Mutating a minibinder against an Asp23/Gls24 family protein

Target, an Asp23/Gls24 family envelope stress response protein from Clostridia: MANVGISPESKGKIVYNESIVKGIVAIAVESVEGVKIKVDKKGKSTLKDSVKIVSDKNGIYVTVCVSILYGYNVPDVSYNIQHEIRQNVESMSKYKISKVDVFINDVLFDSALSDN

Starting binder, 65 residues in three helices: NNSASERAAIAARQLGKLKDPEMRKKLRKYLKEDLGETEKEVDDALREFMEEIMLAAAYIEKALQ

Folding the sequences together gives this model.
């Protein structure tokens, strides 16, 4: 047994390369039309606060918070985000995705996203 | 449900994607700019991430012998 006792953060296992996985998640979300990871008031991505990674023996649990462009279908976008996250993480790592939860925190109107 | 040979092939593709210069550029950008990591922290994280994949691939090849 390599570890003695349970670390304070390990009610489930923690992904040791969490930053790489968060980066992969960000890339996956940015590939989906009509969404972006929520940005702060400075226009900077809040990846640290918008993506949560937890792991256990069954795999990785990803929670992501996104902003959606007005007019996009939430269930369709949510499915596409889940699909892209699973595809990207599993194609670039040894980790298996157990669950992806997508929260739509904001709706962005034409002035924020339509110029793109 | 992949065979051991298919898992080794999958690991090789995973390493190939992580070695892609454009993929590494995007990852470095997010880790440095959004997560605030230093260049060394990014390099260390990528190296460790790829080492885990390489170890799994070597272990699978060894088990097939």
């Amino acid at each position: 047994m390599a570890n003695v006792g349970i670390s304070p953060e390990s009610k489930g296992k923690i992904v040791y390369n969490e930053s790489i996985v968060k980066g992969i998640v960000a890339i996956a979300v940015e590939s989906v039309e009509g969404v972006k990871i929520k940005v702060d008031k400075k226009g900077k991505s809040t990846l640290k606060d918008s993506v949560k990674i937890v792991s256990d023996k069954n795999g990785i649990y990803v929670t992501v918070c996104v902003s959606i462009l007005y007019g996009y279908n939430v269930p369709d976008v949510s499915y596409n985000i889940q699909h892209e996250i699973r595809q990207n993480v599993e194609s670039m790592s040894k980790y298996k995705i157990s669950k992806v939860d997508v929260f739509i925190n904001d709706v962005l109107f034409d002035s924020a996203l339509s110029d793109n | 449900n992949n065979s051991a040979s298919e898992r080794a092939a999958i690991a090789a593709r995973q390493l190939g994607k992580l070695k892609d210069p454009e993929m590494r550029k995007k990852l470095r950008k997010y880790l440095k700019e959004d997560l605030g990591e230093t260049e060394k922290e990014v390099d260390d994280a990528l190296r460790e991430f790829m080492e885990e994949i390489m170890l799994a691939a070597a272990y699978i090849e060894k088990a097939l012998q």

The site had two parts. Binder helices 2 and 3 covered a largely hydrophobic helical face of the target, including I20, G23, I24 and I27, while helix 1 lay against target residues E90 to S93, where a helix gives way to a loop. All structures and binding outcomes described here were computed, not measured.

Round 1 made M23F+L27E+L31F in binder helix 2. M23 had touched target M92, L27 had rested on target G23, I24 and I27, and L31 had met target S19. Predicted binding was greatly reduced, and the complex could not be modelled reliably. Burying a glutamate against a nonpolar surface was a plausible cause, although either phenylalanine could also have crowded the interface.

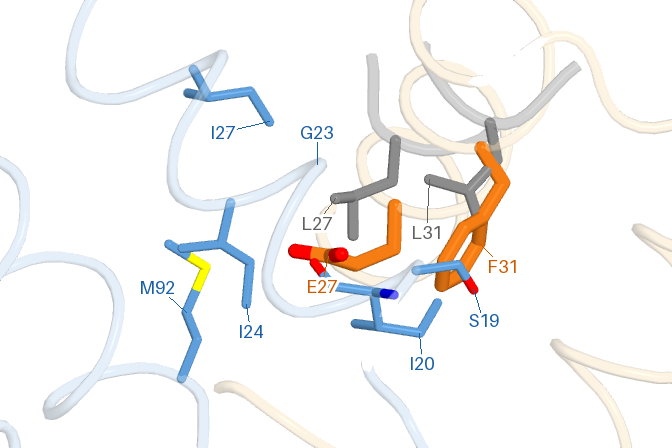
L27E and L31F near target S19, G23, I24 and I27, with old side chains in gray, new ones in orange and target residues in blue. In every panel, a dashed line is a polar contact in that particular model; the text counts only contacts that most of the models share.

Round 2 tried I10R+Q14A+Y30W. Binder I10 had no stable contact, Q14 hydrogen bonded to the backbone of target E90 and S93, and Y30 lay on target A26 and I27 while bonding to E30. Predicted binding improved, and all three mutations were kept. W30 retained the bond and reached target I37, S45 and L47, A14 sat against target M92, and R10 grazed target E90. The broader ring may have supplied the gain, but it was not tested alone.

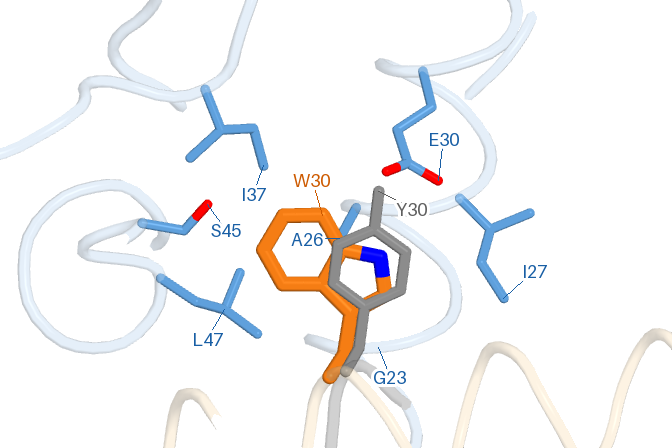
Y30W beside target A26, E30, I37, S45 and L47.

Round 3 introduced L46M+F49Y in helix 3. Both old residues touched target I20, and F49 also met N17, V21, I24, S93 and Y95. Predicted binding was essentially unchanged, so neither was adopted. The binder shifted, M46 lost steady contact, and Y49 covered less of the patch but hydrogen bonded to the backbone of target M92. New contacts around target K94 and K96 may have offset the lost packing.

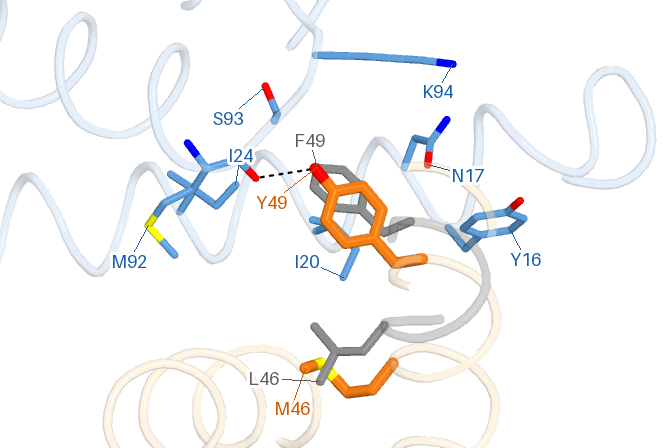
F49Y and L46M near target I20, M92 and S93.

Round 4 tested E52R alone, at a helix 3 glutamate that formed a salt bridge with target K94 in the best design so far. The mutation was predicted to impair binding severely. No dependable bound arrangement emerged, probably because reversing the charge turned attraction to the lysine into repulsion.

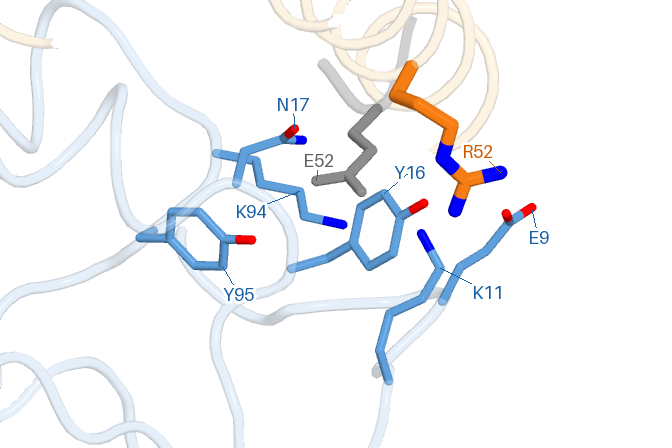
E52R near target N17, K94 and Y95.

Round 5 made A11L, at a helix 1 alanine with no lasting contact to the target. Predicted binding improved, making this the best design so far. The leucine lay against target K94, and binder R10 gained a hydrogen bond to the backbone of target S93. The longer side chain likely reached the hydrocarbon portion of the lysine, which alanine could not.

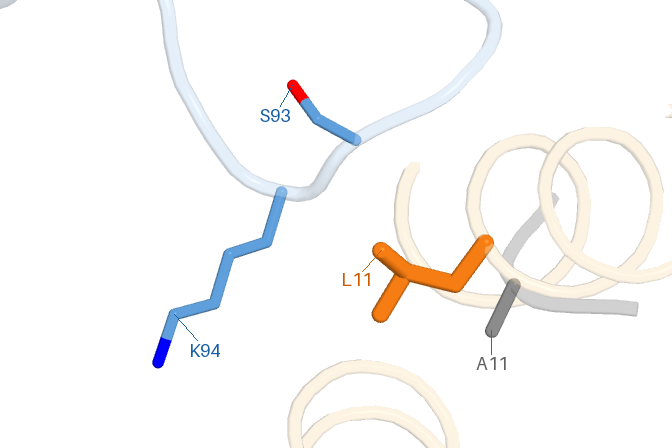
A11L beside target S93 and K94.

Round 6 combined K17R+L27M+E52R. Binder K17 had hydrogen bonded to target S91, L27 had covered target G23, I24 and I27, and E52 had paired with target K94. Predicted binding fell steeply, and the binder could not be placed with any certainty. E52R had done the same alone, so the result said little about its companions.

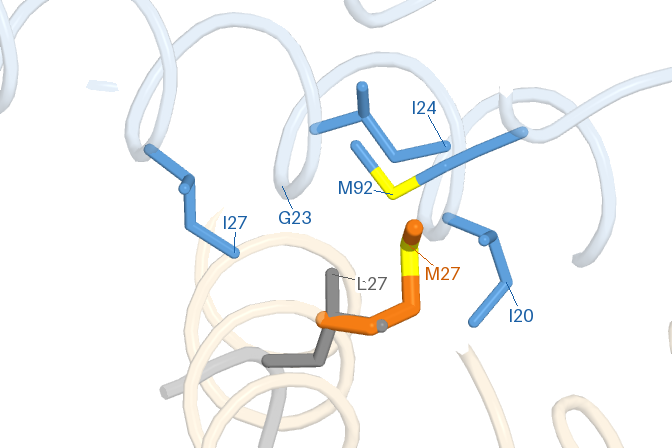
L27M near target G23, I24 and I27.

Round 7 took K17R by itself, replacing the helix 1 lysine that lay over target S91 and M92. Predicted binding stayed about level, and the mutation was set aside. Arginine preserved those contacts and added a hydrogen bond to target N88, which perhaps counted for little because surface bonds compete with water.

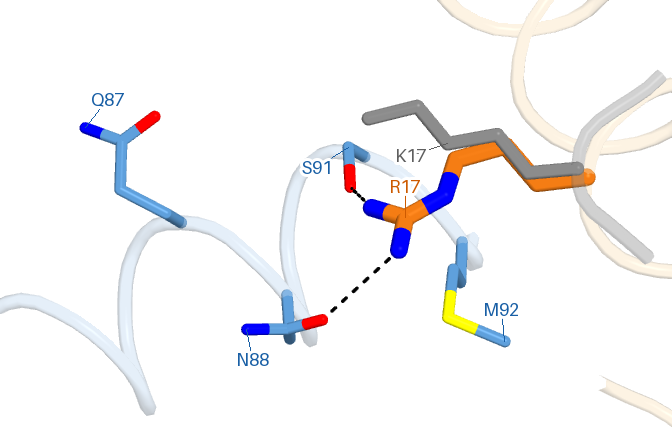
K17R beside target N88, S91 and M92.

Round 8 tried R10Y+L35I+F49Y. Binder R10 had bonded to the backbone of target E90 and S93, L35 had touched target S19, L47 and K48, and F49 had covered the patch around target I20. A large reduction in predicted binding followed, with no trustworthy model of the complex. Since F49Y had been tolerated in round 3, suspicion fell on losing arginine's hydrogen bonds or placing a beta-branched isoleucine in helix 2.

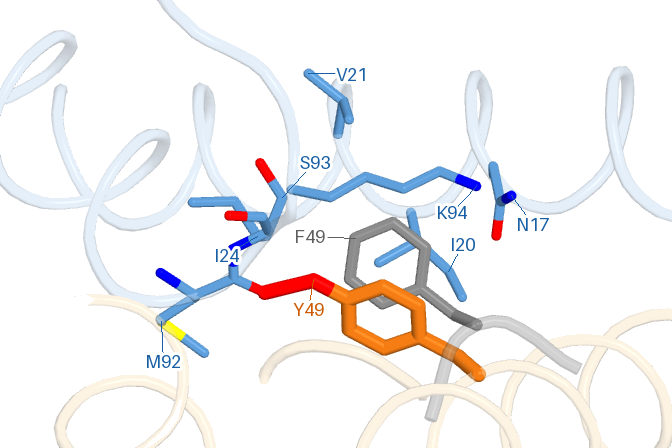
F49Y near target N17, I20, V21, I24 and S93.

Round 9 made W30H+E37M. Binder W30 had spanned target A26, E30, I37 and L47, and the binder's loop residue E37 had hydrogen bonded to target S19. The pair was predicted to improve binding and was carried forward. H30 kept the contact with A26 and the bond to E30, M37 rested on S19, and binder L31 gained contact with target I20. Tryptophan's reach thus seemed dispensable, and an uncharged loop residue may have suited this edge better, though the two effects were not separated.

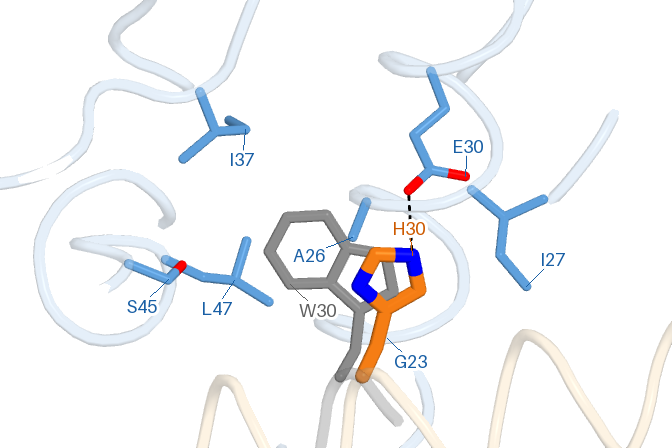
W30H near target A26, E30, I37 and L47.

Round 10 introduced L11H+L27I+D34S. Binder L11 had touched target K94, L27 had met target G23 and I27, and D34 had bonded to target S45 beside L47. Predicted binding was much reduced. H11 and S34 kept similar partners, while the new isoleucine only brushed target I20 and I27. Looser packing may have mattered, since the target's G23 has no side chain and leaves a hollow that leucine appeared to fill.

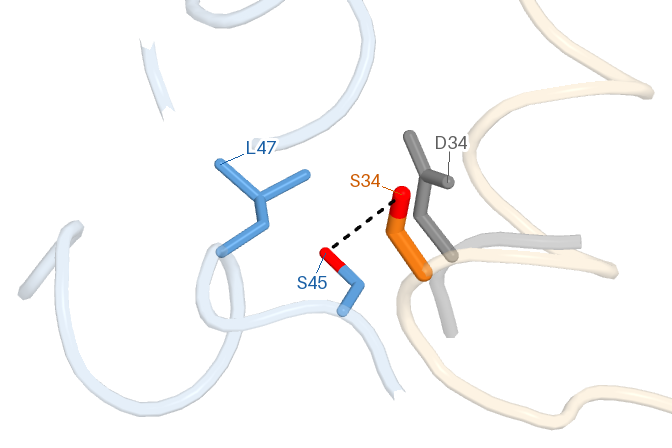
D34S beside target S45 and L47.

Round 11 tested L11A+H30Q+F49N, at binder residues that contacted, respectively, target K94, target A26 and E30, and the patch around target I20. Predicted binding dropped sharply. A11 no longer reached K94, N49 covered less of the patch, and Q30 still bonded to E30. Binder R10 also lost its bonds to the target backbone. Undoing the gain of round 5 probably contributed, with an uncertain share from the other mutations.

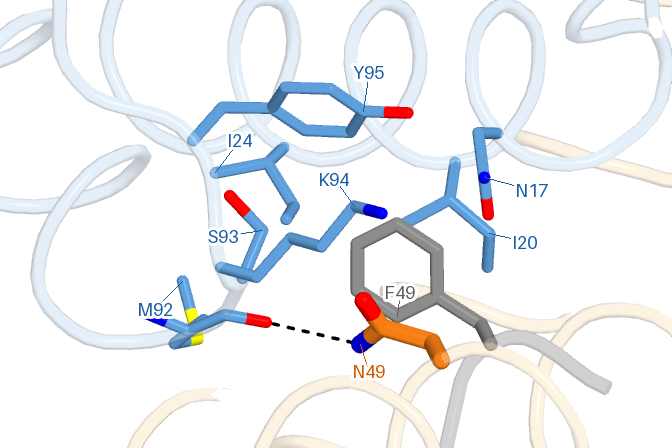
F49N near target I20, M92 and S93.

Round 12 combined L27P+F49N+E52K. Binder L27 and F49 had covered the target's hydrophobic face, while E52 had engaged target N17 and K94. The set was predicted to impair binding heavily and gave no credible complex. Proline could have disrupted helix 2, and lysine repeated the charge reversal of round 4.

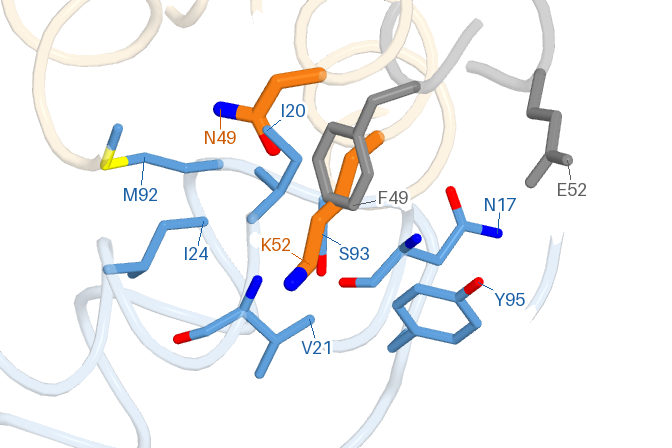
F49N and E52K near target N17, I20, S93 and Y95.

Round 13 made A14R+L31V+D34S. Binder A14 had sat on target M92, L31 on target S19 and I20, and D34 on target S45 and L47. Predicted binding was strongly reduced. R14 bonded to the backbone of target E90 and S93 while binder R10 lost those same bonds, suggesting competition for one site. V31 also lost I20 and S34 lost S45, so the shorter side chains may have shared the blame.

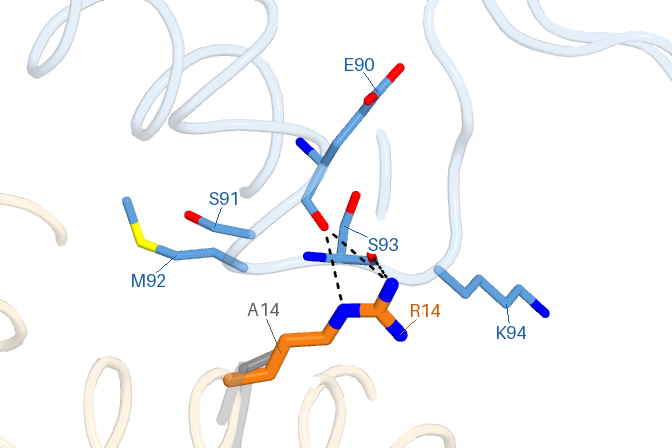
A14R beside target E90, S91, M92 and S93.

Round 14 tried N2E+S5E+K17R. Binder N2 and S5, near the amino terminus, had no persistent contacts, and K17 bonded to target S91. Predicted binding improved, and all three joined the best design so far. E2 formed a salt bridge with target K96, E5 stayed free, and R17 again reached target N88. As K17R alone had been neutral, the glutamates were the likelier contributors. E2 may also have eased repulsion between target K96 and binder R10, which now bonded to the backbone of target Y95.

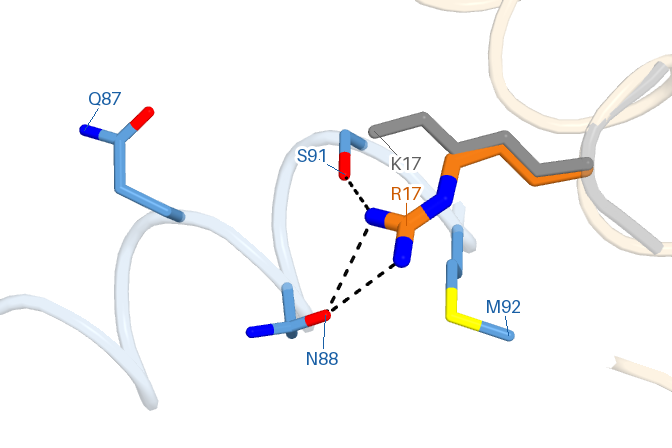
K17R near target Q87, N88, S91 and M92.

Round 15 introduced R10L+L27M+E52V. Binder R10 had bonded to the backbone of target E90, S93 and Y95, L27 had touched target G23 and I27, and E52 had held target N17 and K94. The reduction in predicted binding was large, and the binder's position was left unresolved. Leucine and valine side chains cannot form hydrogen bonds or salt bridges, a likely explanation, although a cost from L27M could not be excluded.

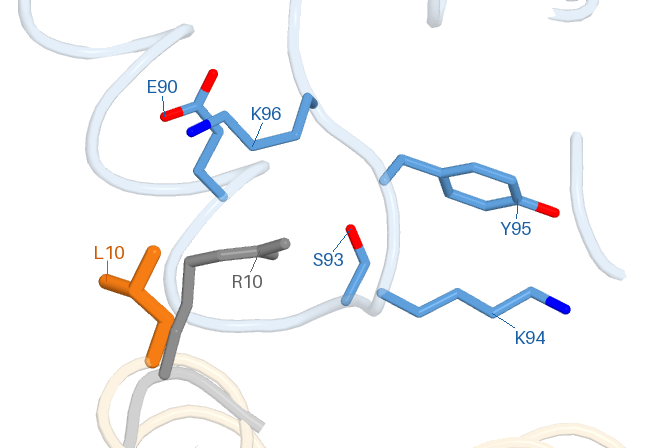
R10L near target E90, S93, Y95 and K96.

Round 16 tested R13M+A14Q+M37D. Binder R13 had skimmed target S91, A14 had met target M92 and S93, and M37 had rested on target S19. Predicted binding declined markedly, with no reliable structure to inspect. Glutamine may have competed with binder R10, or aspartate may have suited the loop poorly. Both ideas were tentative, since the starting binder had accommodated Q14 and an acidic residue 37.

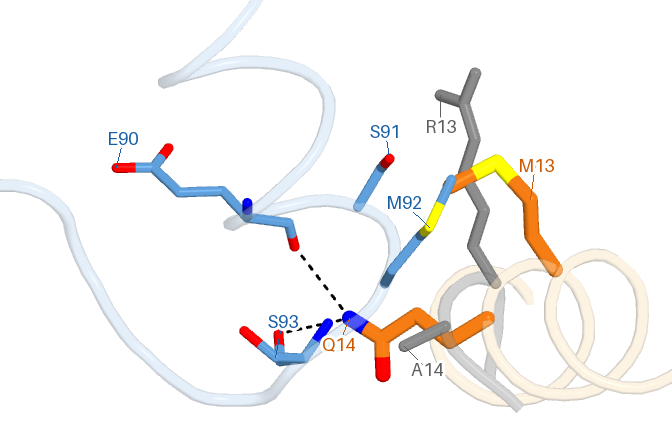
A14Q and R13M near target E90, S91, M92 and S93.

Round 17 made E41M, at a helix 3 residue in glancing contact with target Y16. Predicted binding hardly moved, and the glutamate stayed. Methionine met the tyrosine just as lightly, suggesting that this position was too peripheral for the change in chemistry to matter.

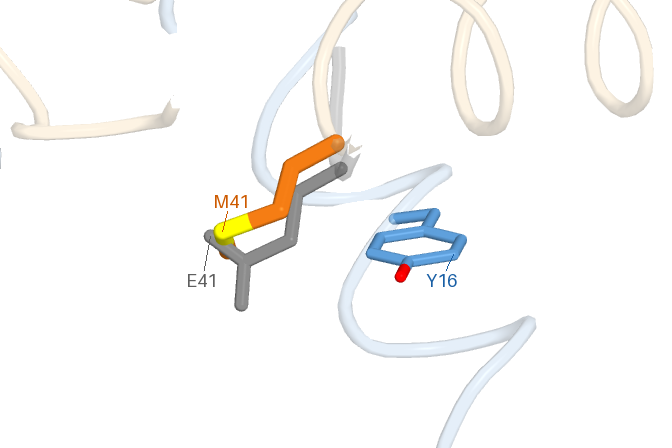
E41M beside target Y16.

Round 18 tried F49L, replacing the ring that touched target N17, I20, V21, I24, S93 and Y95. Predicted binding was about unchanged, so phenylalanine remained. Leucine reached only I20 and S93, while binder L27 picked up target I24. The ring apparently contributed less than its broad footprint implied.

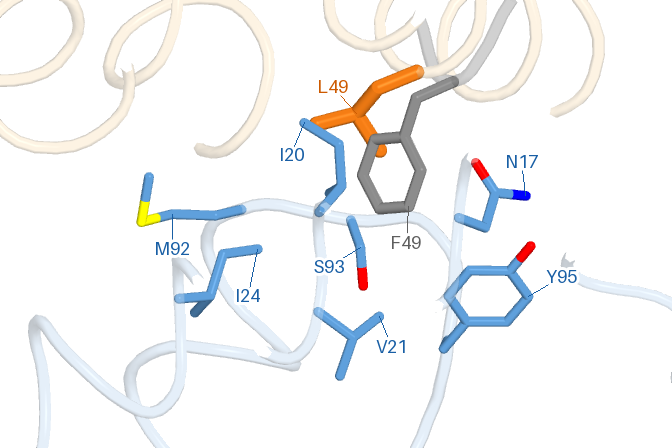
F49L near target I20, I24, S93 and Y95.

Round 19 combined A4P+F49S+A56M. Neither binder alanine had a steady partner, whereas F49 covered the patch around target I20. Predicted binding showed no clear change, and the mutations were not retained. P4 stayed clear of the target and S49 only grazed I20, but M56 lay against target K94 and binder D44 met target Y16. Either the new contacts compensated, or position 49 needed little bulk.

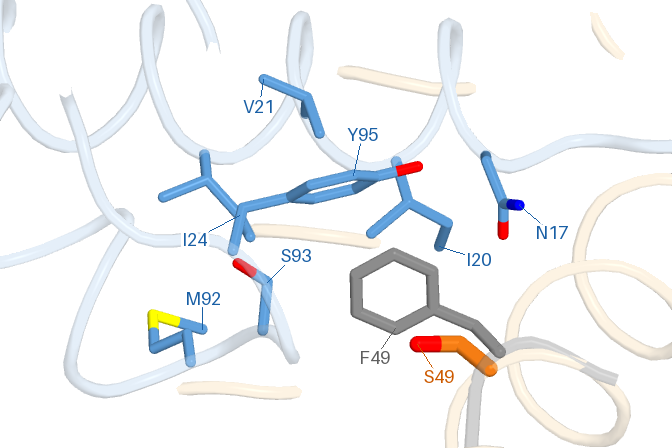
F49S near target N17, I20, V21, I24 and S93.

The best design overall came from round 14 and carried N2E+S5E+I10R+A11L+Q14A+K17R+Y30H+E37M. Its predicted binding was greatly improved over the start, and its interface was modelled with confidence.

Final binder: NESAEERAARLARALGRLKDPEMRKKLRKHLKEDLGMTEKEVDDALREFMEEIMLAAAYIEKALQ

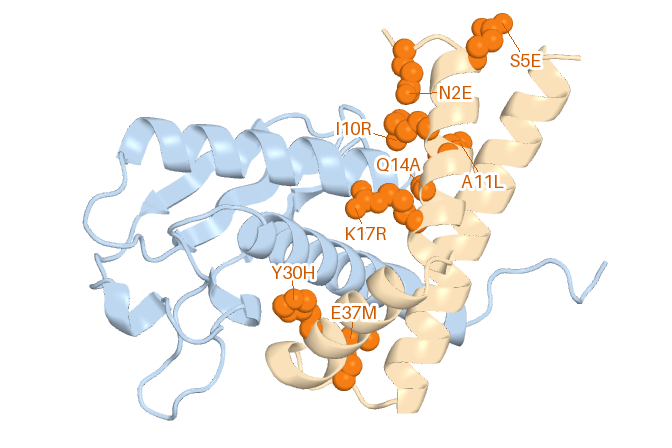
The final complex, with the target in pale blue, the binder in pale orange and side chains that differ from the start as orange spheres.

The predictions favored a binder that engaged the target from E90 to K96. The clearest evidence, from single mutations, concerned target K94, which was best served by leucine at binder position 11 and glutamate at 52. Combined mutations supported arginine at 10 to bond with the target backbone, a small residue at 14 to leave it room, and glutamate at 2 opposite target K96.

On the target's helical face, the favored binder had leucine at 27 over target G23 and I27, histidine at 30 bonding to target E30, and nonpolar L31, L35 and M37 around target S19, with binder D34 beside target S45 and L47. Every variant that altered binder L27, L31, D34 or L35 had much poorer predicted binding, though always alongside other mutations. Binder positions 17, 41 and 49 allowed some substitution. Above all, the predictions argued against a positive charge at binder position 52, and more tentatively against replacing R10, crowding it from position 14, or putting a charged, beta-branched or helix-breaking residue at 27.